# Side-chain chemistry of a minibinder against cytidylate kinase

The target is cytidylate kinase from Bacteroidales.

Target sequence: MNGQNTIINIGRQFGSGGKLIALKISETLGVPVYDNELISKAADESGFSKELFERSDEKRSIFNISSFFGTGRFGGAQNYVGDNELFKIQSEVIRNIAAKGPAIFVGRCSNYILRDSKCLDVFVCAPLEDRVKRVSERLGISPEEARTRIGRQDRTRETYYNFFTFGNWGAASDYDLCIDSSILGIDGTADFIIDFGRKAGLI

Starting binder sequence: MKFRVTPEVYKKTKEGLVKVTGFHVYQAEDKEKGELRVLIMSLDDELIAKVAVPIKDIVAGPVTRYKTDDYYDVRMIIEKIN

Backbone model:
Amino acid sequence: MNGQNTIINIGRQFGSGGKLIALKISETLGVPVYDNELISKAADESGFSKELFERSDEKRSIFNISSFFGTGRFGGAQNYVGDNELFKIQSEVIRNIAAKGPAIFVGRCSNYILRDSKCLDVFVCAPLEDRVKRVSERLGISPEEARTRIGRQDRTRETYYNFFTFGNWGAASDYDLCIDSSILGIDGTADFIIDFGRKAGLI
Amino acid sequence: MKFRVTPEVYKKTKEGLVKVTGFHVYQAEDKEKGELRVLIMSLDDELIAKVAVPIKDIVAGPVTRYKTDDYYDVRMIIEKIN
Repeated sequence: MNGQNTIINIGRQFGSGGKLIALKISETLGVPVYDNELISKAADESGFSKELFERSDEKRSIFNISSFFGTGRFGGAQNYVGDNELFKIQSEVIRNIAAKGPAIFVGRCSNYILRDSKCLDVFVCAPLEDRVKRVSERLGISPEEARTRIGRQDRTRETYYNFFTFGNWGAASDYDLCIDSSILGIDGTADFIIDFGRKAGLI
Repeated sequence: MKFRVTPEVYKKTKEGLVKVTGFHVYQAEDKEKGELRVLIMSLDDELIAKVAVPIKDIVAGPVTRYKTDDYYDVRMIIEKIN
């Protein structure tokens, strides 16, 4: 009944292999991985349910129909969730997953969301040219196109993180471990993270 | 105080503008600057737009903002709802 689940939060530069490292850790420890897509999907479904059930029937019949169709007047784009509610819902999804069992979270500010819990917070980086090579090969694109995508994705991740945390994405002070994946490779980095977590008493 | 953000989003492609039908909208109030900050993200986590709008302007009536870059054209209406 001492239910302190192993929680690992992985932030990462685009192209650093952070997701692959998370999957390797998952395989070794038997702990599931939750990425941005999975959390966003769960939060979208939860947001719709909460929004519909929390409004009065009068407001729901008039306001939901009007807001829903009004926001989509150019062919369907919708704002289904109001002020800060989506982030709040995403945070609840992350907290609920962490409460129910061990988990590895990739992205979504999970280190910030779970900051009051005992977690292993990791940031995975790699030199730009290593990331360019990985992205270029994975996507079948030129190194120049890969460099552009890296810059754009890192900017997106930084913007999201800083928007909610008031921190600095990738800054060493926000993490227990910052590690360059190019030195040991995917498997070696995963093994080191596990060893660090065990020695630190966080796993 | 609550705000509604109603975006219209087009993605720039080689074939022209394509309407985006799904995205996430985030809001945060910057009380020191008196601004509403808005972040629009695609469902696959691409940054679509980021804007800041003085709250006093939204209180005075609906505010329209336009953002364009190499990837997206965005028009949004921001209004106070309570």

Nothing here is measured in an experiment: all structures and effects on binding are a model's predictions.

## 1. P7T

The binder substitution P7T leaves predicted binding unchanged. P7, in strand 1, only grazes target T71 and A77, and threonine makes no lasting contact. Although the binder's pose shifts, this position appears to contribute little. The starting sequence remains the working design.

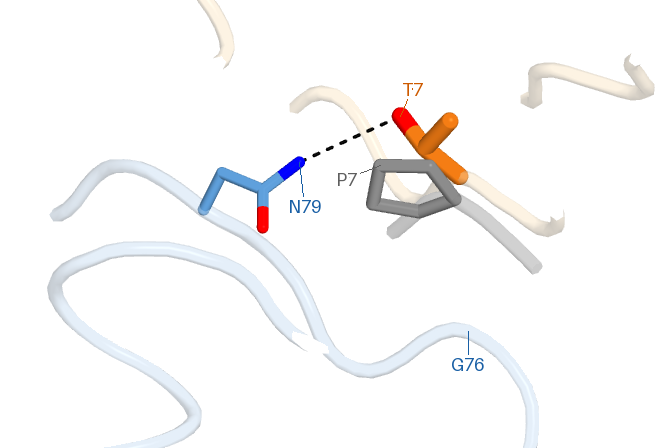
P7T beside target G76 and N79, with the old side chain in gray, the new one in orange and target residues in blue. Throughout, dashed lines are the polar contacts of just the one model drawn; the text counts only contacts that most of the models share.

## 2. D45R

D45R is predicted to weaken binding greatly. From a binder loop, D45 hydrogen-bonds to target N36 and forms a salt bridge with target R108. The mutant cannot be placed reliably on the target, so its contacts are unknown. A likely explanation is that reversing the charge turns attraction to R108 into repulsion. D45 stays.

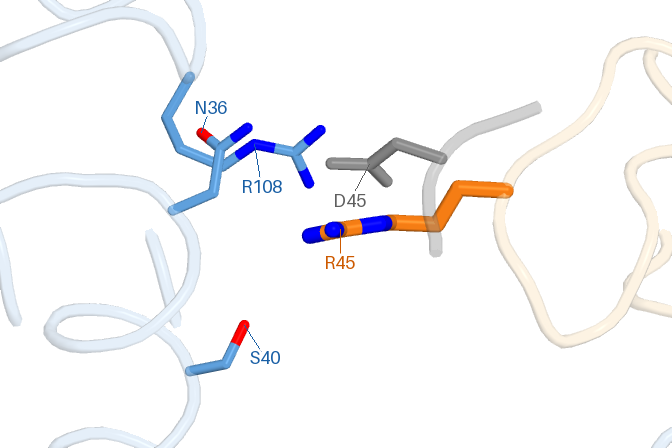
D45R with target N36, S40 and R108.

## 3. L47Q

With L47Q, predicted affinity falls sharply. The binder's loop residue L47 rests against target T156 and T159, and its backbone hydrogen-bonds to T156. No dependable bound arrangement emerges for the mutant. Glutamine has the same backbone groups, so the side chain is the probable cause: threonines offer methyl groups that suit leucine better than a polar amide. The working design keeps L47.

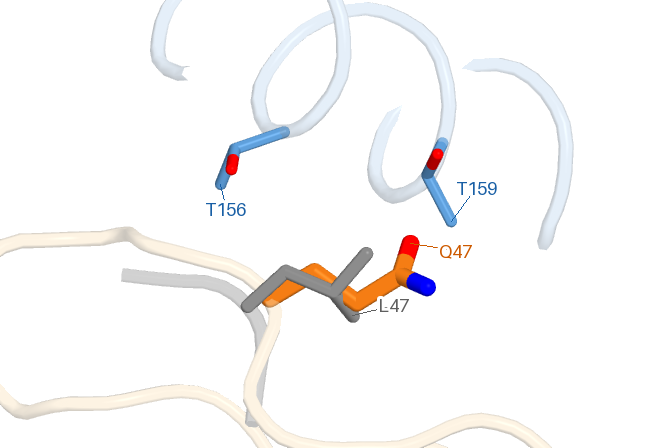
L47Q laid onto the earlier design's pose, with target T156 and T159.

## 4. E29I

Computed binding goes up with E29I. In binder strand 3, E29 has no stable target contact, and isoleucine only brushes target F166. Binder M41 also loses its contact with target T156, so the contacts do not explain the gain. Isoleucine generally favors β-strands and might steady this one. E29I enters the working design.

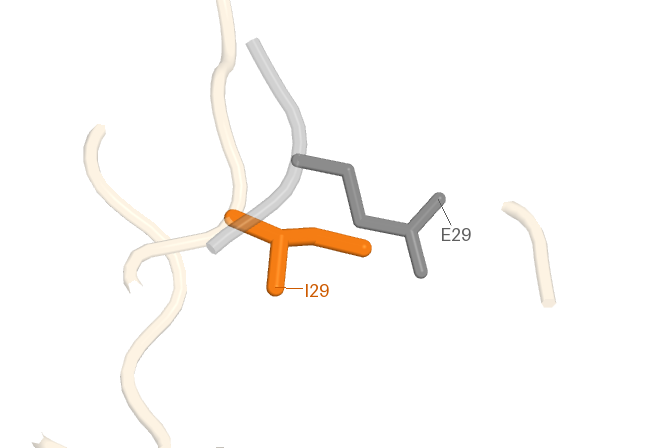
E29I, with no target residue near enough to be drawn.

## 5. K50Y

The K50Y mutant is predicted to bind much more tightly. K50, in binder strand 5, lies against target T159; tyrosine keeps that contact and also reaches target F163. The gain comes despite the loss of a hydrogen bond from binder R37 to the F163 backbone.

Two things change together here: a ring arrives and a charge leaves. Either could help beside a threonine and a phenylalanine, and this mutant alone cannot separate them. K50Y is carried forward with E29I.

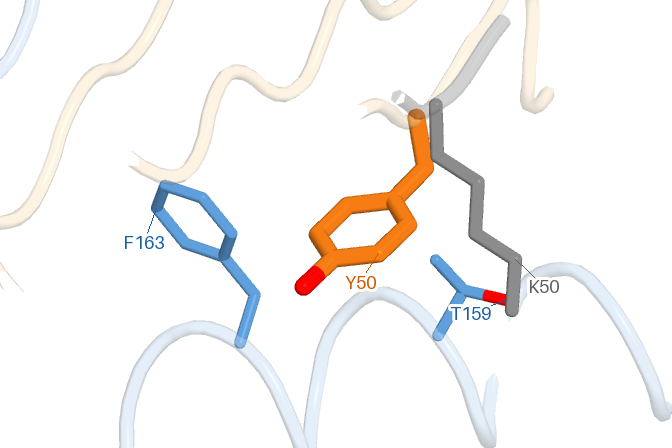
K50Y with target T159 and F163.

## 6. K11E

K11E makes no appreciable difference to predicted affinity. Neither lysine nor glutamate at this position in binder strand 1 holds a contact with the target. Unlike the charge reversal at binder D45, this one has no partner to disturb. K11 is retained.

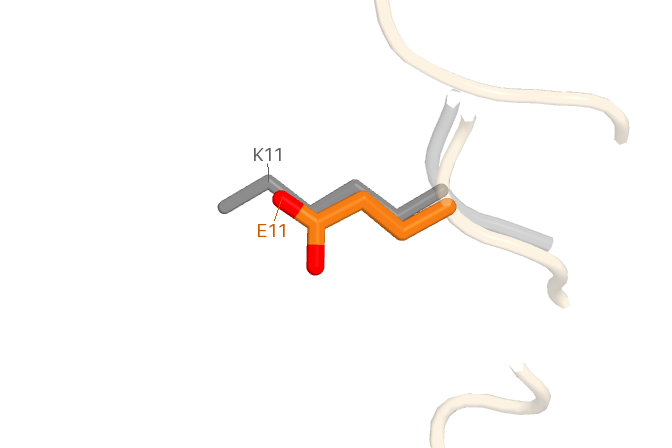
K11E, with no target residue within drawing range.

## 7. R37K

Predicted binding is essentially unchanged by R37K. In the working design, R37 of strand 4 lies against target F163 and F166 and hydrogen-bonds to the backbone of target N162. Lysine touches both rings too, and bonds to the F163 backbone instead. Both side chains put a hydrogen-bond donor at the end of a nonpolar stem, which probably makes them interchangeable here. R37 stays.

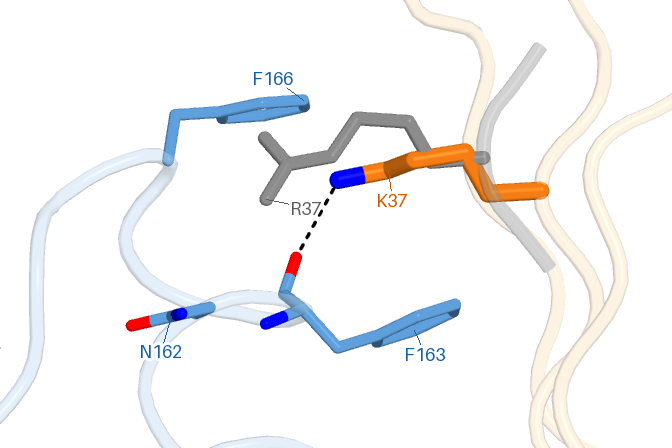
R37K among target N162, F163 and F166.

## 8. L39F

Computed binding goes down steeply with L39F. L39, in binder strand 4, sits against target Y160 and F163. Phenylalanine keeps both contacts and adds target T159, while binder M41 gains a contact with Y160.

The contacts alone therefore do not explain the loss. One possibility is that the larger, rigid ring crowds a space that leucine already fills well. Touching more residues need not mean fitting better, and L39 is kept.

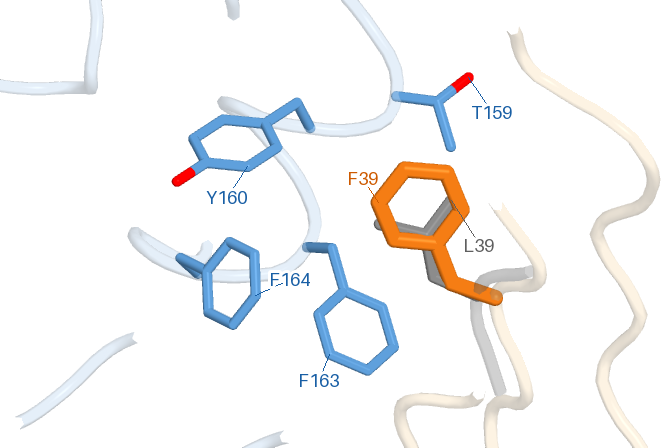
L39F with target T159, Y160, F163 and F164.

## 9. Y50V

The Y50V mutant is predicted to bind about as tightly as the working design. Valine touches target T159 but no longer reaches target F163. Elsewhere, binder Y26 trades target D83 for L86, binder V25 loses its backbone hydrogen bond to D83, and binder R37 loses its bond to the target N162 backbone.

This helps interpret K50Y. Since the ring is dispensable, that gain more likely comes from replacing lysine with an uncharged, largely nonpolar residue suited to a strand. Y50 remains.

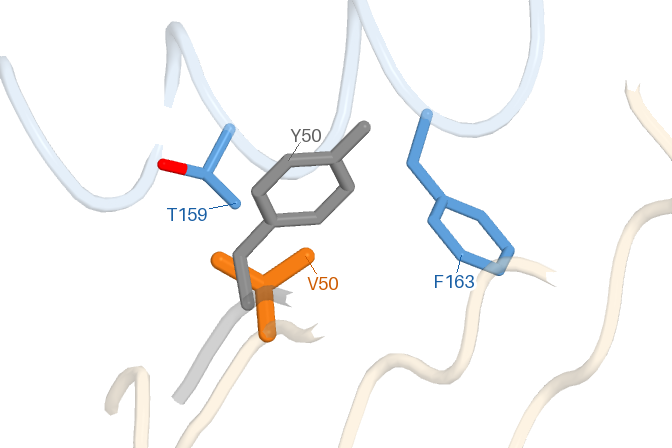
Y50V beside target T159 and F163.

## 10. Y50F

Predicted affinity holds level with Y50F. Phenylalanine meets target T159 and F163 just as tyrosine does, and binder H24 gains a contact with target G70. The hydroxyl appears unnecessary, in agreement with the valine result. The working design still carries Y50.

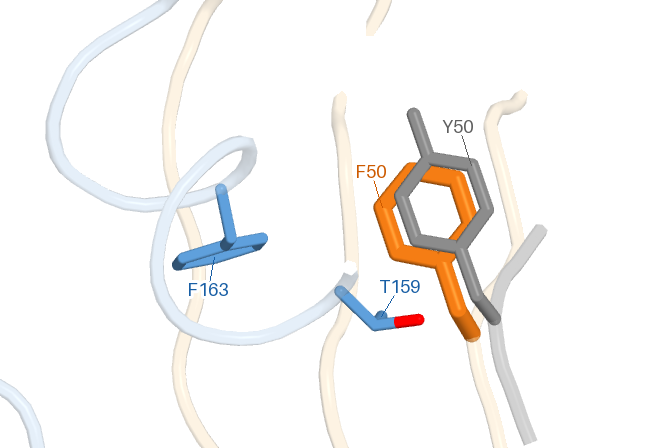
Y50F beside target T159 and F163.

## 11. Y71R

Y71R leaves computed binding about where it was. The binder's loop residue Y71 leans on target R152, and arginine does the same while bringing two positive charges close together. Binder E46 loses its salt bridge to R152, and binder L47 its backbone hydrogen bond to target T156. However, binder D70 forms a new salt bridge to R152, which may offset these costs. The substitution is not adopted.

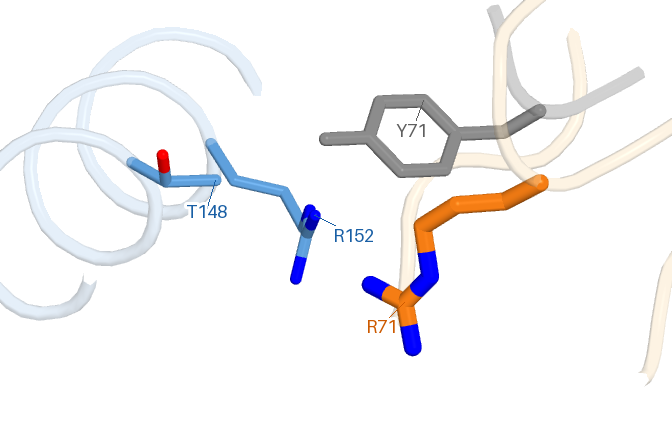
Y71R with target T148 and R152.

## 12. A28N

A28N is predicted to strengthen binding. A28, in binder strand 3, touches only target F163. Asparagine keeps that contact, extends to target F166 and hydrogen-bonds to the F163 backbone. Binder R37 also moves its hydrogen bond from the backbone of target N162 to that of F163.

Even an aromatic patch has polar backbone groups, and a small amide probably helps by pairing with one while lying against the rings. A28N joins E29I and K50Y in the working design.

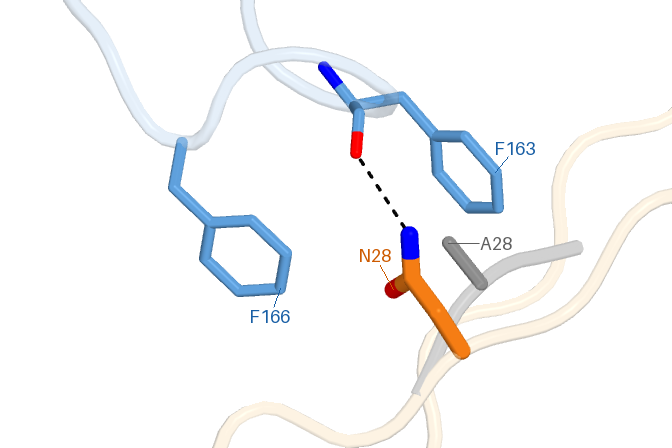
A28N with target F163 and F166.

## 13. E46V

With E46V, predicted binding stays much the same. The salt bridge from this binder loop position to target R152 gives way to simple packing against that arginine. The pose shifts, and binder H24 picks up a contact with target D83. Either the new packing compensates or the salt bridge contributes little, as is common for charge pairs exposed to water. E46 is kept.

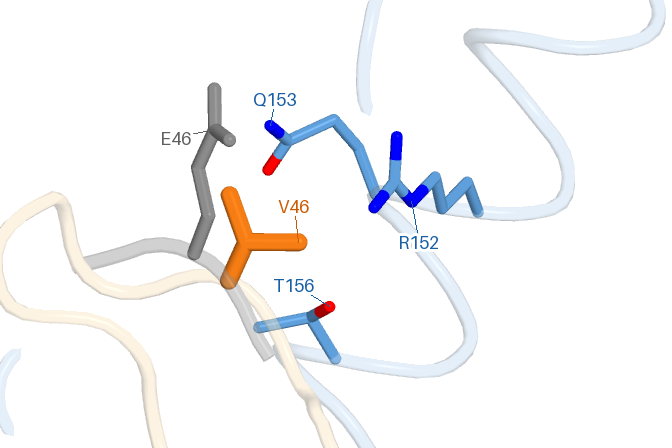
E46V with target R152, Q153 and T156.

## 14. Y26F

Computed binding shows no clear change with Y26F. Y26, in binder strand 3, lies against target F163 and F164. Phenylalanine preserves both contacts and, with a shift in pose, also touches target D83. The ring seems sufficient for this packing without the hydroxyl. Y26 stays.

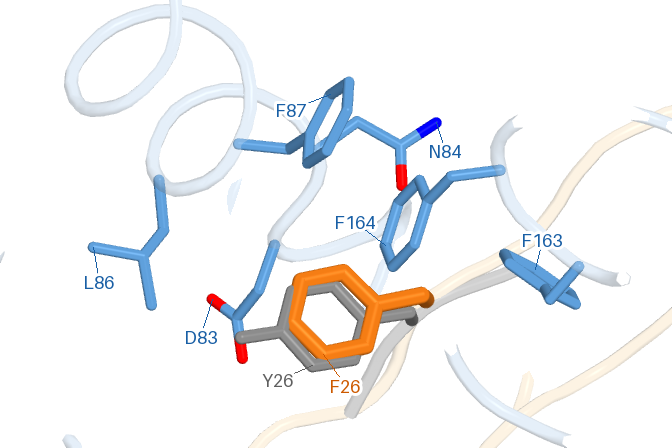
Y26F with target D83, N84, L86, F87, F163 and F164.

## 15. G22N

G22N has little effect on predicted affinity. G22, in a binder loop, makes no persistent target contact, and asparagine only skims target G70 and T71. Such glancing contact is presumably too slight to matter, and the substitution is not carried forward.

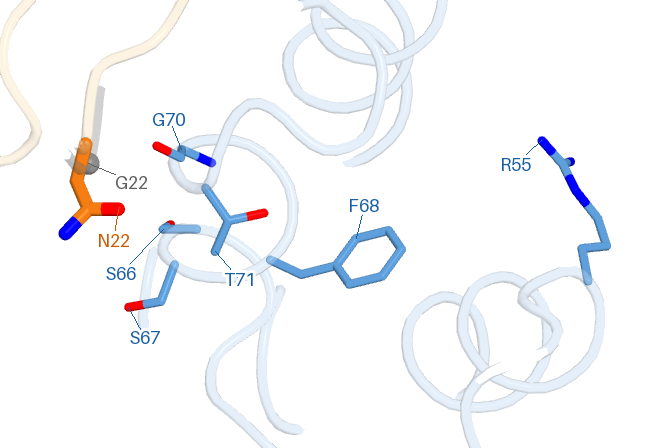
G22N with target R55, S66, S67, F68, G70 and T71.

## What the target wants from a binder

The best design combines A28N, E29I and K50Y, and is predicted to bind much more tightly than the starting binder.

Final binder sequence: MKFRVTPEVYKKTKEGLVKVTGFHVYQNIDKEKGELRVLIMSLDDELIAYVAVPIKDIVAGPVTRYKTDDYYDVRMIIEKIN

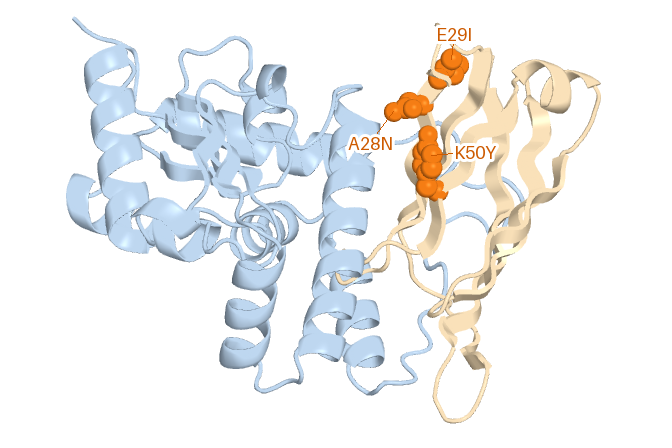
The whole final complex, with the target in pale blue, the binder in pale orange and the side chains of A28N, E29I and K50Y as orange spheres.

The predictions favor a binder whose strands cover the target's aromatic patch of Y160, F163, F164 and F166, along with neighboring T159. On the binder, position 39 prefers leucine to phenylalanine, while position 26 accepts either tyrosine or phenylalanine. Position 50 favors an uncharged, largely nonpolar side chain, with tyrosine, phenylalanine and valine performing alike. Asparagine at 28 and arginine or lysine at 37 combine packing with hydrogen bonds to the target backbone. Isoleucine is favored over glutamate at 29, for reasons the contacts leave open.

In the binder's loops, the predictions favor acidic D45 facing target R108 and nonpolar L47 against target T156 and T159. Binder positions 46 and 71, both beside target R152, each tolerate the substitution tried, as do the peripheral positions 7, 11 and 22.

For tight predicted binding, the binder should avoid a positive charge at 45, a polar amide at 47, a bulky ring at 39 and lysine at 50.